# Side-chain recognition between a minibinder and an EthD domain protein

The target was a bacterial EthD domain-containing protein, possibly represented here by a single domain.

Target sequence: MIKVLLFVKRKDGLSREEFRARYESGHVPLAIAELEHLRRYARNFVRPVKGLPEPGFDVVTEFWFEDWEAWKATSAYALGETGRTLAEDEAVFMDRASMRFVVVDEHVSDVDAVRASASAGSA

The site combined a largely helical stretch, running from target Trp68 to Ala97, with Met99 and the strand bearing Arg100, Phe101 and Val103. The binder was an 87-residue helical miniprotein.

Starting binder sequence: SDEEFISADELLKMLKAIVDGKLVSASAIIFVAQMLNKDVIDKAVEKAEKSGDKKLTDLAKELKEVYIETGDPNALFDLVIKYNDKN

Predicted complex (target, then binder):
């Protein structure tokens, strides 16, 4: 499983609410339709905290592919007509010049199982 | 044996789209930036030079310089996006 985190700032002139609405109602259905090999897709919209600096992005988008071959196949359409449609939609509401990404190795704990094991050992 | 990477022809196809003013999705650019190696970039620069396309050659050479200087896929992404979003 290949997991990518993409950091996206809203395009100048959009409110955070407008950005979220456009992303969720317009872009998400398009991305799922166009990215055949997309296995998971999540958006984590930043909640502003008064008194703290803005982080330079409005959302952390997570997307997953089965493997590098699936990601390669997905990327190949970007050089065809379908890929241009997704890129054009990005340009409507995303600040593409400020985007940053990382490919991650995700580690997840089973919190309840760990707690149960620790409690049993103490008891 | 070698891991499966992007070919020089695939890289040049993306770069040609960019110099021709076609938008390329963030997902495709991220894939290319992650899958680059020096051999692929060197071959792409050679092919671009032989094609006689100055804009393609200039972009390929600039991509090579950023790759050598940083090795950072985000720096490569930033370069490609800057060209792609140019008015």
């Amino acid at each position: 499983m290949i997991k990518v985190l993409l950091f996206v700032k809203r395009k100048d002139g959009l409110s955070r609410e407008e950005f979220r609405a456009r992303y969720e109602s317009g872009h998400v259905p398009l991305a799922i339709a166009e990215l055949e090999h997309l296995r998971r897709y999540a958006r984590n919209f930043v909640r502003p905290v008064k008194g703290l600096p803005e982080p330079g992005f409005d959302v952390v988008t997570e997307f997953w592919f089965e493997d590098w071959e699936a990601w390669k196949a997905t990327s190949a359409y970007a050089l065809g007509e379908t890929g241009r449609t997704l890129a054009e939609d990005e340009a409507v509401f995303m600040d593409r010049a400020s985007m940053r990404f990382v490919v991650v190795d995700e580690h997840v704990s089973d919190v309840d199982a760990v707690r149960a094991s620790a409690s049993a050992g103490s008891a | 044996s070698d891991e499966e990477f992007i070919s020089a022809d695939e890289l040049l196809k993306m770069l040609k789209a960019i110099v021709d003013g076609k938008l390329v999705s963030a997902s495709a650019i991220i894939f290319v930036a992650q899958m680059l190696n020096k051999d692929v970039i060197d071959k792409a620069v050679e092919k671009a030079e032989k094609s006689g396309d100055k804009k393609l050659t200039d972009l390929a050479k600039e991509l090579k310089e950023v790759y050598i200087e940083t090795g950072d896929p985000n720096a490569l992404f930033d370069l490609v996006i800057k060209y792609n979003d140019k008015n």

At the outset, the binder's first helix met target Lys72 and Leu79, and the following loop ran past target Leu86 and Ala87. Its second helix lay against target Trp68, Trp71 and Ser75, while its fifth covered the segment from target Arg96 to Phe101.

All structures and binding outcomes below came from computation, and none from measurement. Each step made one or two swaps in the incumbent, the best binder up to that point.

Step 1. Applied to the starting binder, E4Q with P73F was predicted to be detrimental to binding. Binder Gln4 reached target Trp68, whereas the original glutamate had no lasting partner, and binder Phe73 met target Phe101 just as the proline had. Elsewhere, binder Glu10 lost its salt bridge to target Lys72, and binder Phe31 shifted from that lysine toward target Phe65 and Thr74. This rearrangement may have been costly, but neither swap could be blamed alone.

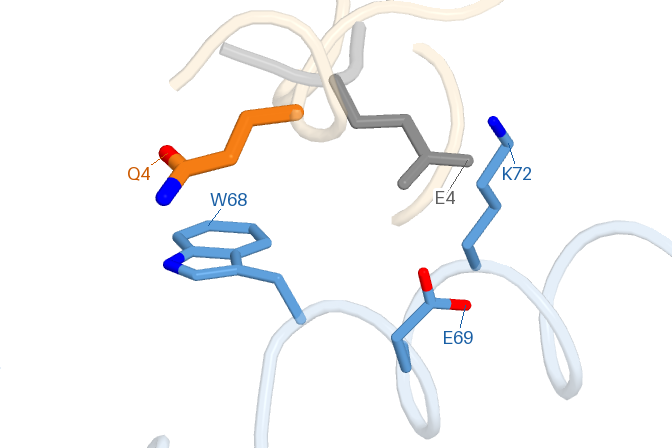
The E4Q swap near target Trp68, Glu69 and Lys72, with the old side chain gray, the new one orange and target residues blue. Dashes in these pictures mark polar contacts in a single prediction; the text goes by what most predictions agree on, which may be fewer bonds.

Step 2. With M14P and F31E, predicted binding came out far weaker than for the incumbent. Binder Met14 had rested on target Leu79, and binder Phe31 on target Trp71, Lys72 and Ser75; the variant could not be placed reliably on the target. Proline tends to break a helix, and glutamate puts a charge where an aromatic ring had covered nonpolar surface. Either could have accounted for the loss.

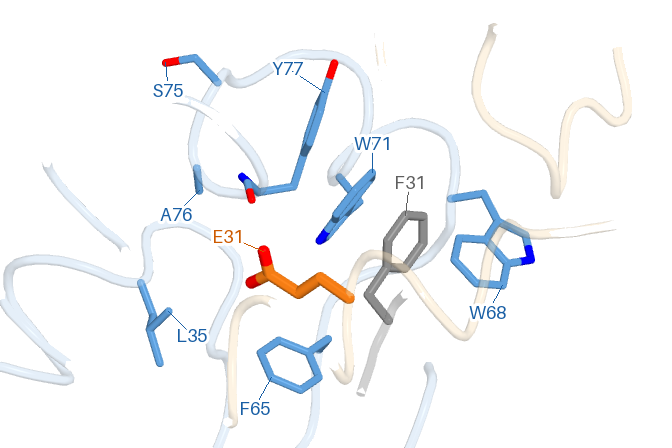
The F31E swap among target Phe65, Trp68, Trp71 and Ser75.

Step 3. What A28L and F31L did, in the model, was reduce binding. Both sat in the binder's second helix. Leu28 exchanged the alanine's contact with target Ser75 for target Thr74, Tyr77, Ala78 and Leu86. Binder Leu31 kept target Trp71, adding a backbone hydrogen bond to it and a contact with Thr74, but left Lys72 and Ser75. The salt bridge from binder Glu10 also disappeared. The helix seemed to have settled differently, with no benefit from its new partners.

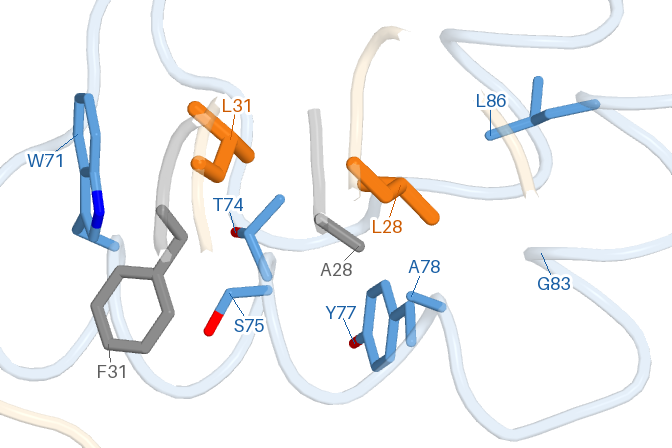
The F31L and A28L swaps beside target Trp71, Thr74, Ser75, Tyr77 and Leu86.

Step 4. The pair S25D and N84Q was predicted to be severely detrimental. Ser25, in the binder's loop, had lain against target Leu86 and Ala87, while binder Asn84 had hydrogen-bonded to target Arg96. No trustworthy arrangement of the complex remained. An aspartate may have been unwelcome beside nonpolar residues and target Glu90, although the longer glutamine could also have contributed.

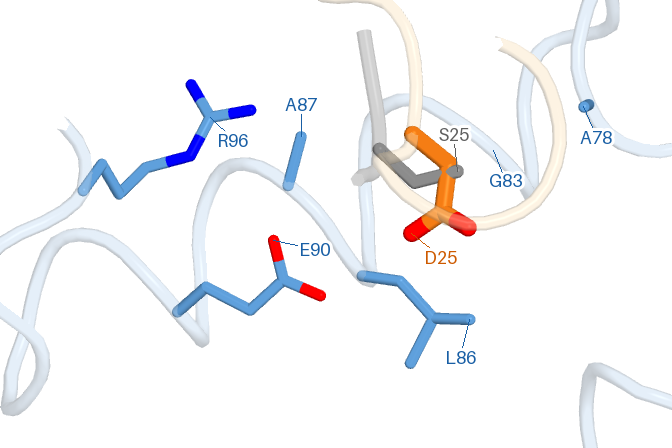
The S25D swap near target Leu86, Ala87 and Glu90.

Step 5. With D78Y, computed binding was weaker than for the incumbent. Asp78, in the binder's fifth helix, had formed a salt bridge with target Arg100, whereas the tyrosine only grazed target Ala97. Farther away, binder Met35 left target Trp68, and binder Glu10 and Phe31 left target Lys72. The bulky ring may have disturbed the wider fit, so the lost arginine pairing was not necessarily the cause.

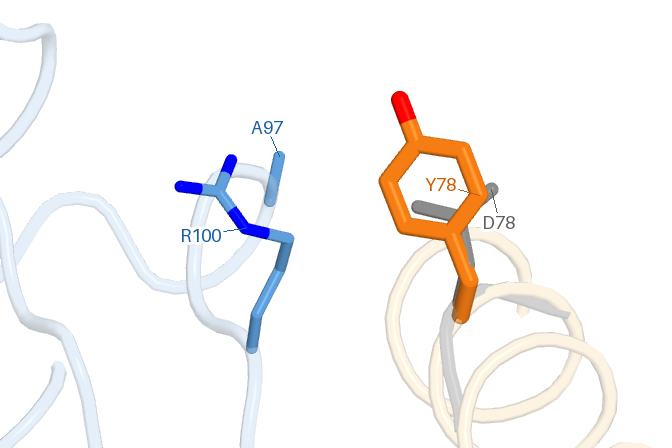
The D78Y swap beside target Ala97 and Arg100.

Step 6. K13S left predicted binding essentially as it was. Lys13, in the binder's first helix, had leaned on target Leu79, and the short serine made no lasting contact. Binder Lys22 also stopped resting against target Arg84. Both contacts appeared dispensable, and the starting design remained the incumbent.

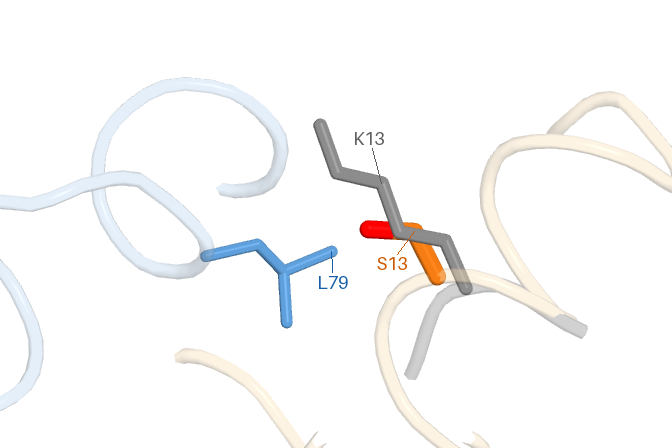
The K13S swap near target Leu79.

Step 7. Applied to the same binder, S25A was predicted to be highly detrimental. The alanine kept the serine's contact with target Ala87 but lost Leu86. Binder Glu10 and Lys22 also parted from target Lys72 and Arg84, respectively. Such a large penalty for so small a swap suggested sensitivity to the loop's shape or local fit, though the contacts did not fully explain it.

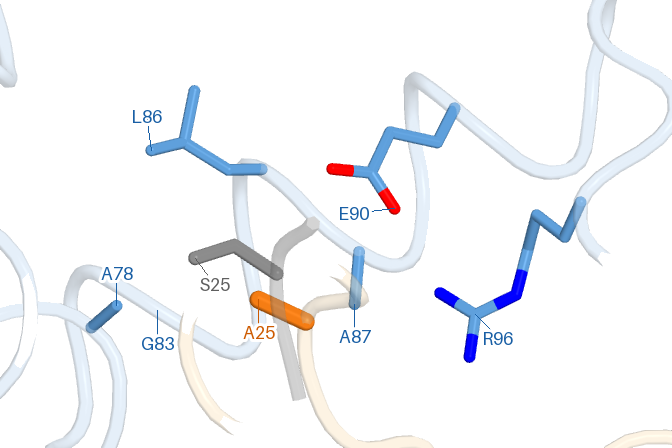
The S25A swap near target Leu86, Ala87 and Glu90.

Step 8. With A28V, modelled binding came out stronger than for the incumbent. The valine retained the alanine's contact with target Ser75 and extended to Leu79, which binder Val24 now touched as well. A compact, branched side chain probably filled spare room beside the leucine without displacing the helix. This variant became the incumbent.

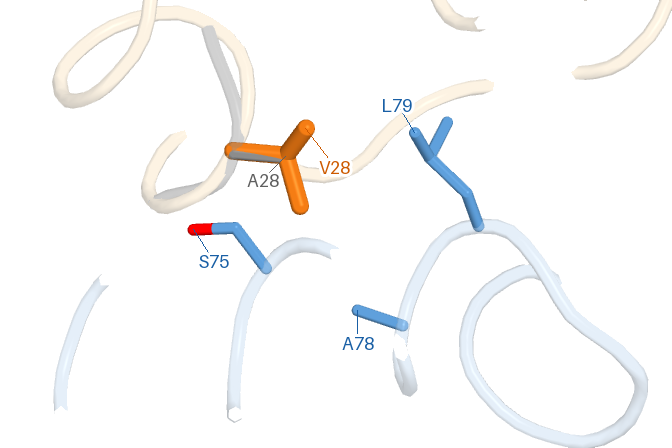
The A28V swap beside target Ser75, Ala78 and Leu79.

Step 9. The computed effect of L23M with V28A was to reduce binding. In the binder's loop, Met23 met target Ala87 and Glu88 as the leucine had. The restored Ala28 touched target Leu79 but not Ser75. Binder Ser27 lost its hydrogen bonding to target Trp71, and binder Gln34 moved from target Trp68 toward Phe101. Giving up the valine was a plausible cause, but the methionine was not tested separately.

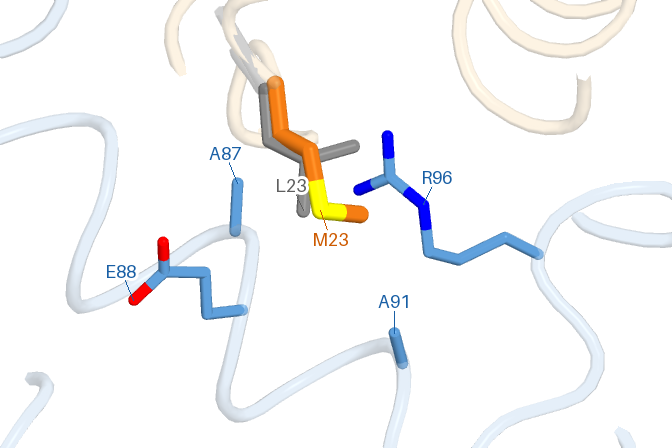
The L23M swap near target Ala87, Glu88, Ala91 and Arg96.

Step 10. Together, Q34V and E46K were predicted to be beneficial. Gln34, in the binder's second helix, had contacted target Trp68 and Val103; the valine lay against Trp68 and Phe101, a suitable setting for a nonpolar group. Position 46, in the third helix, had no persistent target contact before or after. Binder Glu4 also came near the like-charged target Glu69. The valine offered the more direct explanation, although the swaps were never separated. Both joined Val28 in the new incumbent.

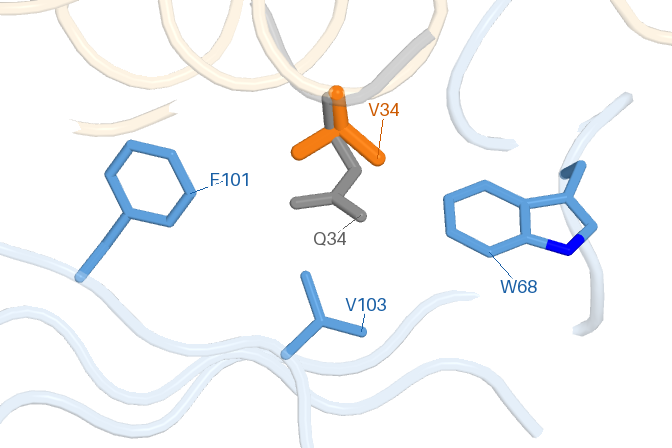
The Q34V swap among target Trp68, Phe101 and Val103.

Step 11. With E4D and S25P, predicted binding was about equal to the incumbent's. Binder Asp4 no longer approached target Glu69, while binder Pro25 preserved the contacts with target Leu86 and Ala87 and added Gly83. Binder Phe5 engaged target Trp68 and Lys72, but other contacts lapsed, including a hydrogen bond from binder Ser27 to target Trp71. The exchanges brought no evident gain, and neither swap was kept.

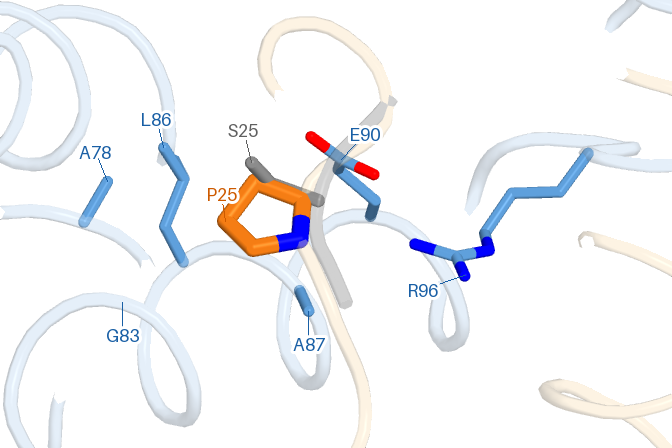
The S25P swap near target Gly83, Leu86 and Ala87.

Step 12. K22M and D85I together lowered predicted binding. Binder Met22 stayed against target Arg84 without the lysine's like charge. In the fifth helix, binder Ile85 touched target Ala97 in place of the aspartate's salt bridge to Arg96. Binder Val24 also lost target Leu79. Removing an apparent repulsion was therefore not enough to improve this pair, and the source of the penalty remained unresolved.

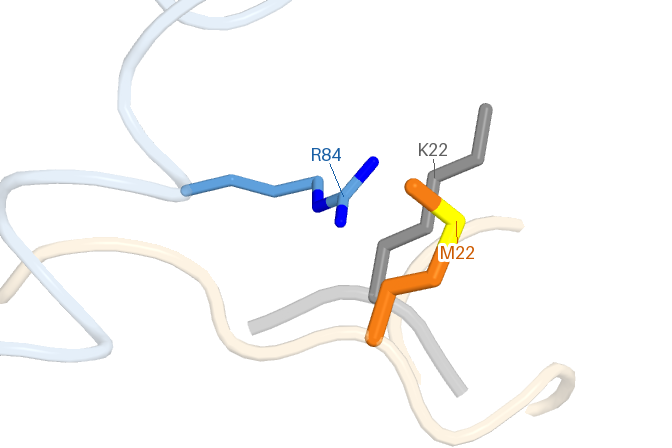
The K22M swap beside target Arg84.

Step 13. Applied to the incumbent, A26Y with F77M was predicted to be detrimental. Binder Tyr26 kept the alanine's backbone hydrogen bond to target Glu90 and its contact with Met99, and also reached Leu6, Phe63 and Met94. Binder Met77 retained target Met99 and Phe101 and added Arg100. Crowding by the tyrosine or loss of the phenylalanine's flat ring may have outweighed the broader contact.

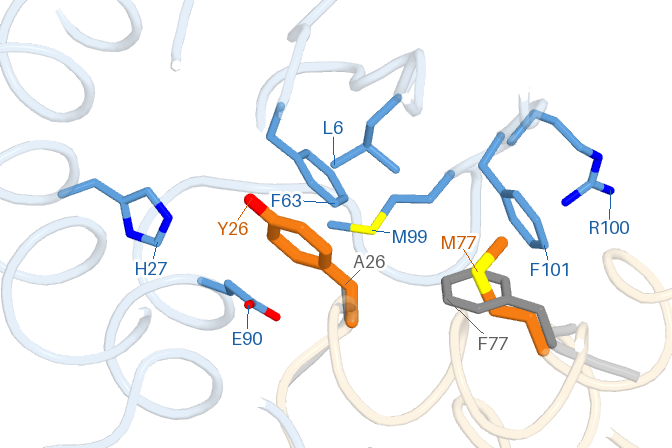
The A26Y and F77M swaps among target Leu6, Phe63, Glu90, Met99 and Phe101.

Step 14. With S25P alone, computed binding came out level with the incumbent's, and the swap was not adopted. The proline again touched target Gly83, Leu86 and Ala87, while binder Ser27 lost a hydrogen bond to target Trp71 and met Phe63. The hydroxyl at position 25 was evidently not essential in this background. Serine and proline both reached target Leu86, unlike alanine in step 7, which pointed to local fit or loop shape as the requirement.

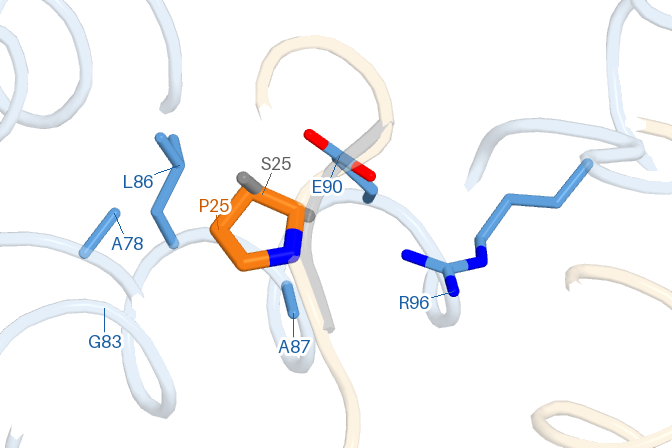
The lone S25P swap beside target Gly83, Leu86 and Ala87.

Step 15. What K13A and D78S did, by prediction, was leave binding about where it stood. Binder position 13 let go of target Leu79, and position 78 gave up its salt bridge to target Arg100. Binder Phe5 gained contacts with target Trp68, Glu69 and Lys72, which may have compensated. The incumbent stayed, but the tolerance of serine hinted that tyrosine's bulk had mattered in step 5.

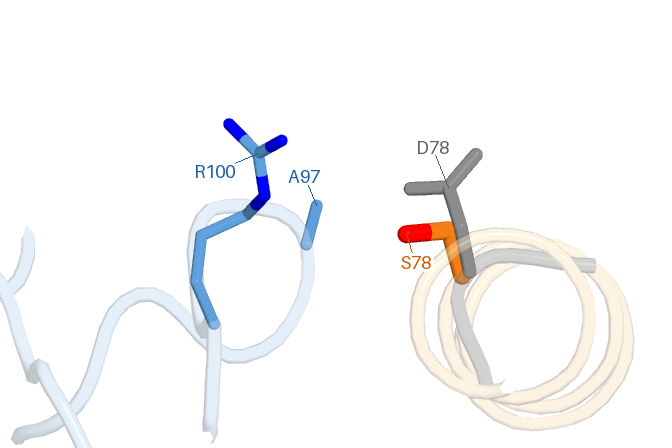
The D78S swap near target Ala97 and Arg100.

Step 16. The combination of K13Q and D85T was predicted to be neutral and was not retained. Binder Gln13 rested on target Leu79 as the lysine had, while binder Thr85 only brushed target Arg96 and Ala97. Neighboring contacts with target Arg100 and Phe101 shifted. The salt bridge to Arg96 thus appeared expendable here, making its loss an incomplete explanation for step 12.

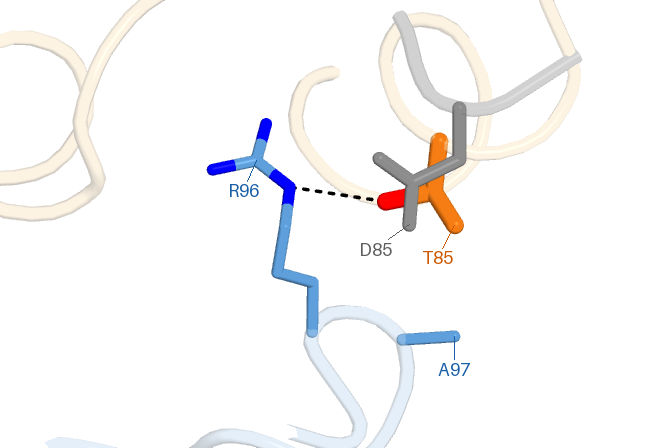
The D85T swap near target Arg96 and Ala97.

Step 17. With E65K, modelled binding roughly matched that of the incumbent, which stayed in place. This position in the binder's fourth helix had no sustained target contact with either charge. Small changes elsewhere, including a backbone hydrogen bond between binder Phe5 and target Lys72, had no apparent net effect.

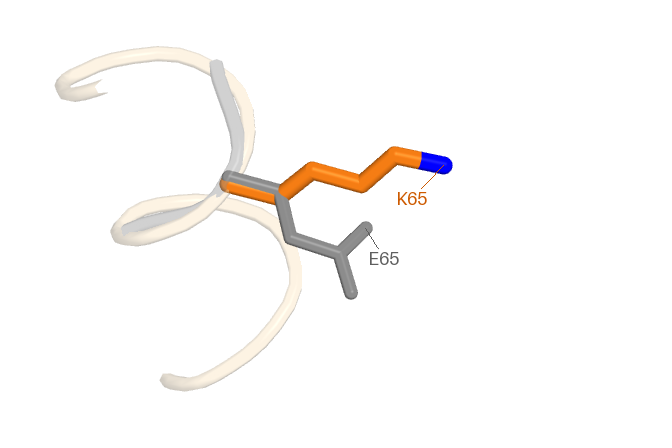
The E65K swap, with no target residue near enough to be drawn.

Step 18. F5W with V28Y reduced predicted binding. Phe5, near the binder's amino terminus, had only skimmed target Lys72; the tryptophan made a backbone hydrogen bond to it and lay against Trp68 and Glu69. Binder Tyr28 kept target Ser75 and Leu79 and added Ala78, but neighboring binder Ser27 lost its backbone hydrogen bond to target Trp71. As with leucine in step 3, position 28 may have been overfilled, although both larger residues arrived with a second swap.

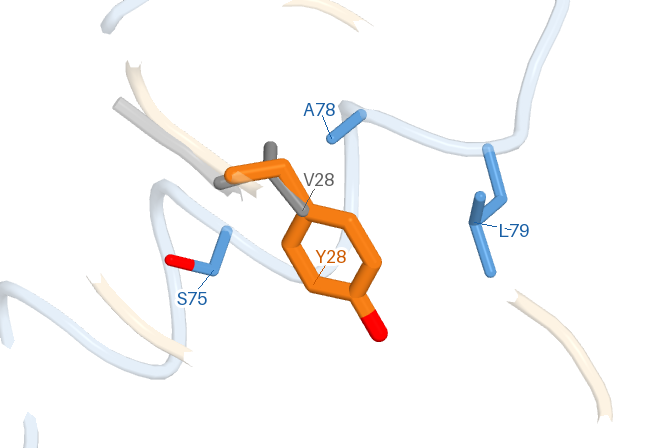
The V28Y swap beside target Ser75, Ala78 and Leu79.

The best design overall was that of step 10. It carried A28V, Q34V and E46K, had a confidently modelled interface and was predicted to bind better than the starting binder.

Final binder sequence: SDEEFISADELLKMLKAIVDGKLVSASVIIFVAVMLNKDVIDKAVKKAEKSGDKKLTDLAKELKEVYIETGDPNALFDLVIKYNDKN

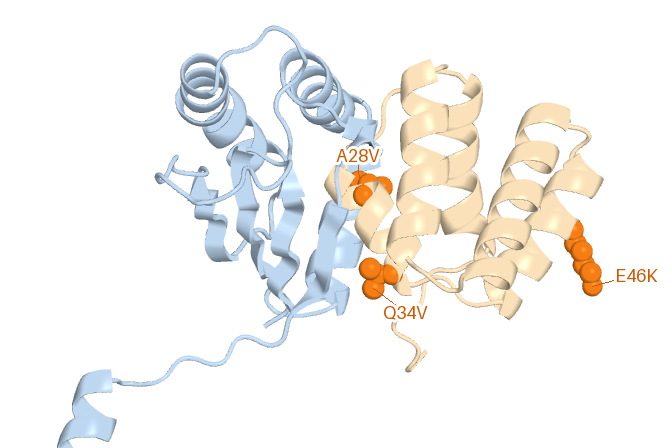
The final complex, with the target pale blue, the binder pale orange and the side chains that differed from the start shown as orange spheres.

The predictions favored a closely fitted, mostly nonpolar second helix on the binder. The clearest preference was for valine at position 28, against target Ser75 and Leu79. Valine at 34, between target Trp68 and Phe101, had support only alongside Lys46. Binder Ile30 and Phe31 covered target Trp71, and binder Phe77 covered target Met99 and Phe101. The aromatic rings at 31 and 77, like Ala26 and Met14, seemed worth keeping, although each was replaced only in a paired swap. In the loop, position 25 was best served by serine or proline against target Leu86 and Ala87.

The predictions weighed against alanine at binder position 25 and tyrosine at 78. Less conclusively, they disfavored aspartate at 25, a charge at 31, proline at 14 and large side chains at 26 or 28. Positions 13 and 65 were permissive, and small polar residues could stand in for the aspartates facing target Arg96 and Arg100. Overall, the modelled target preferred side chains of the right size on its nonpolar patches to ones that merely touched more of its surface.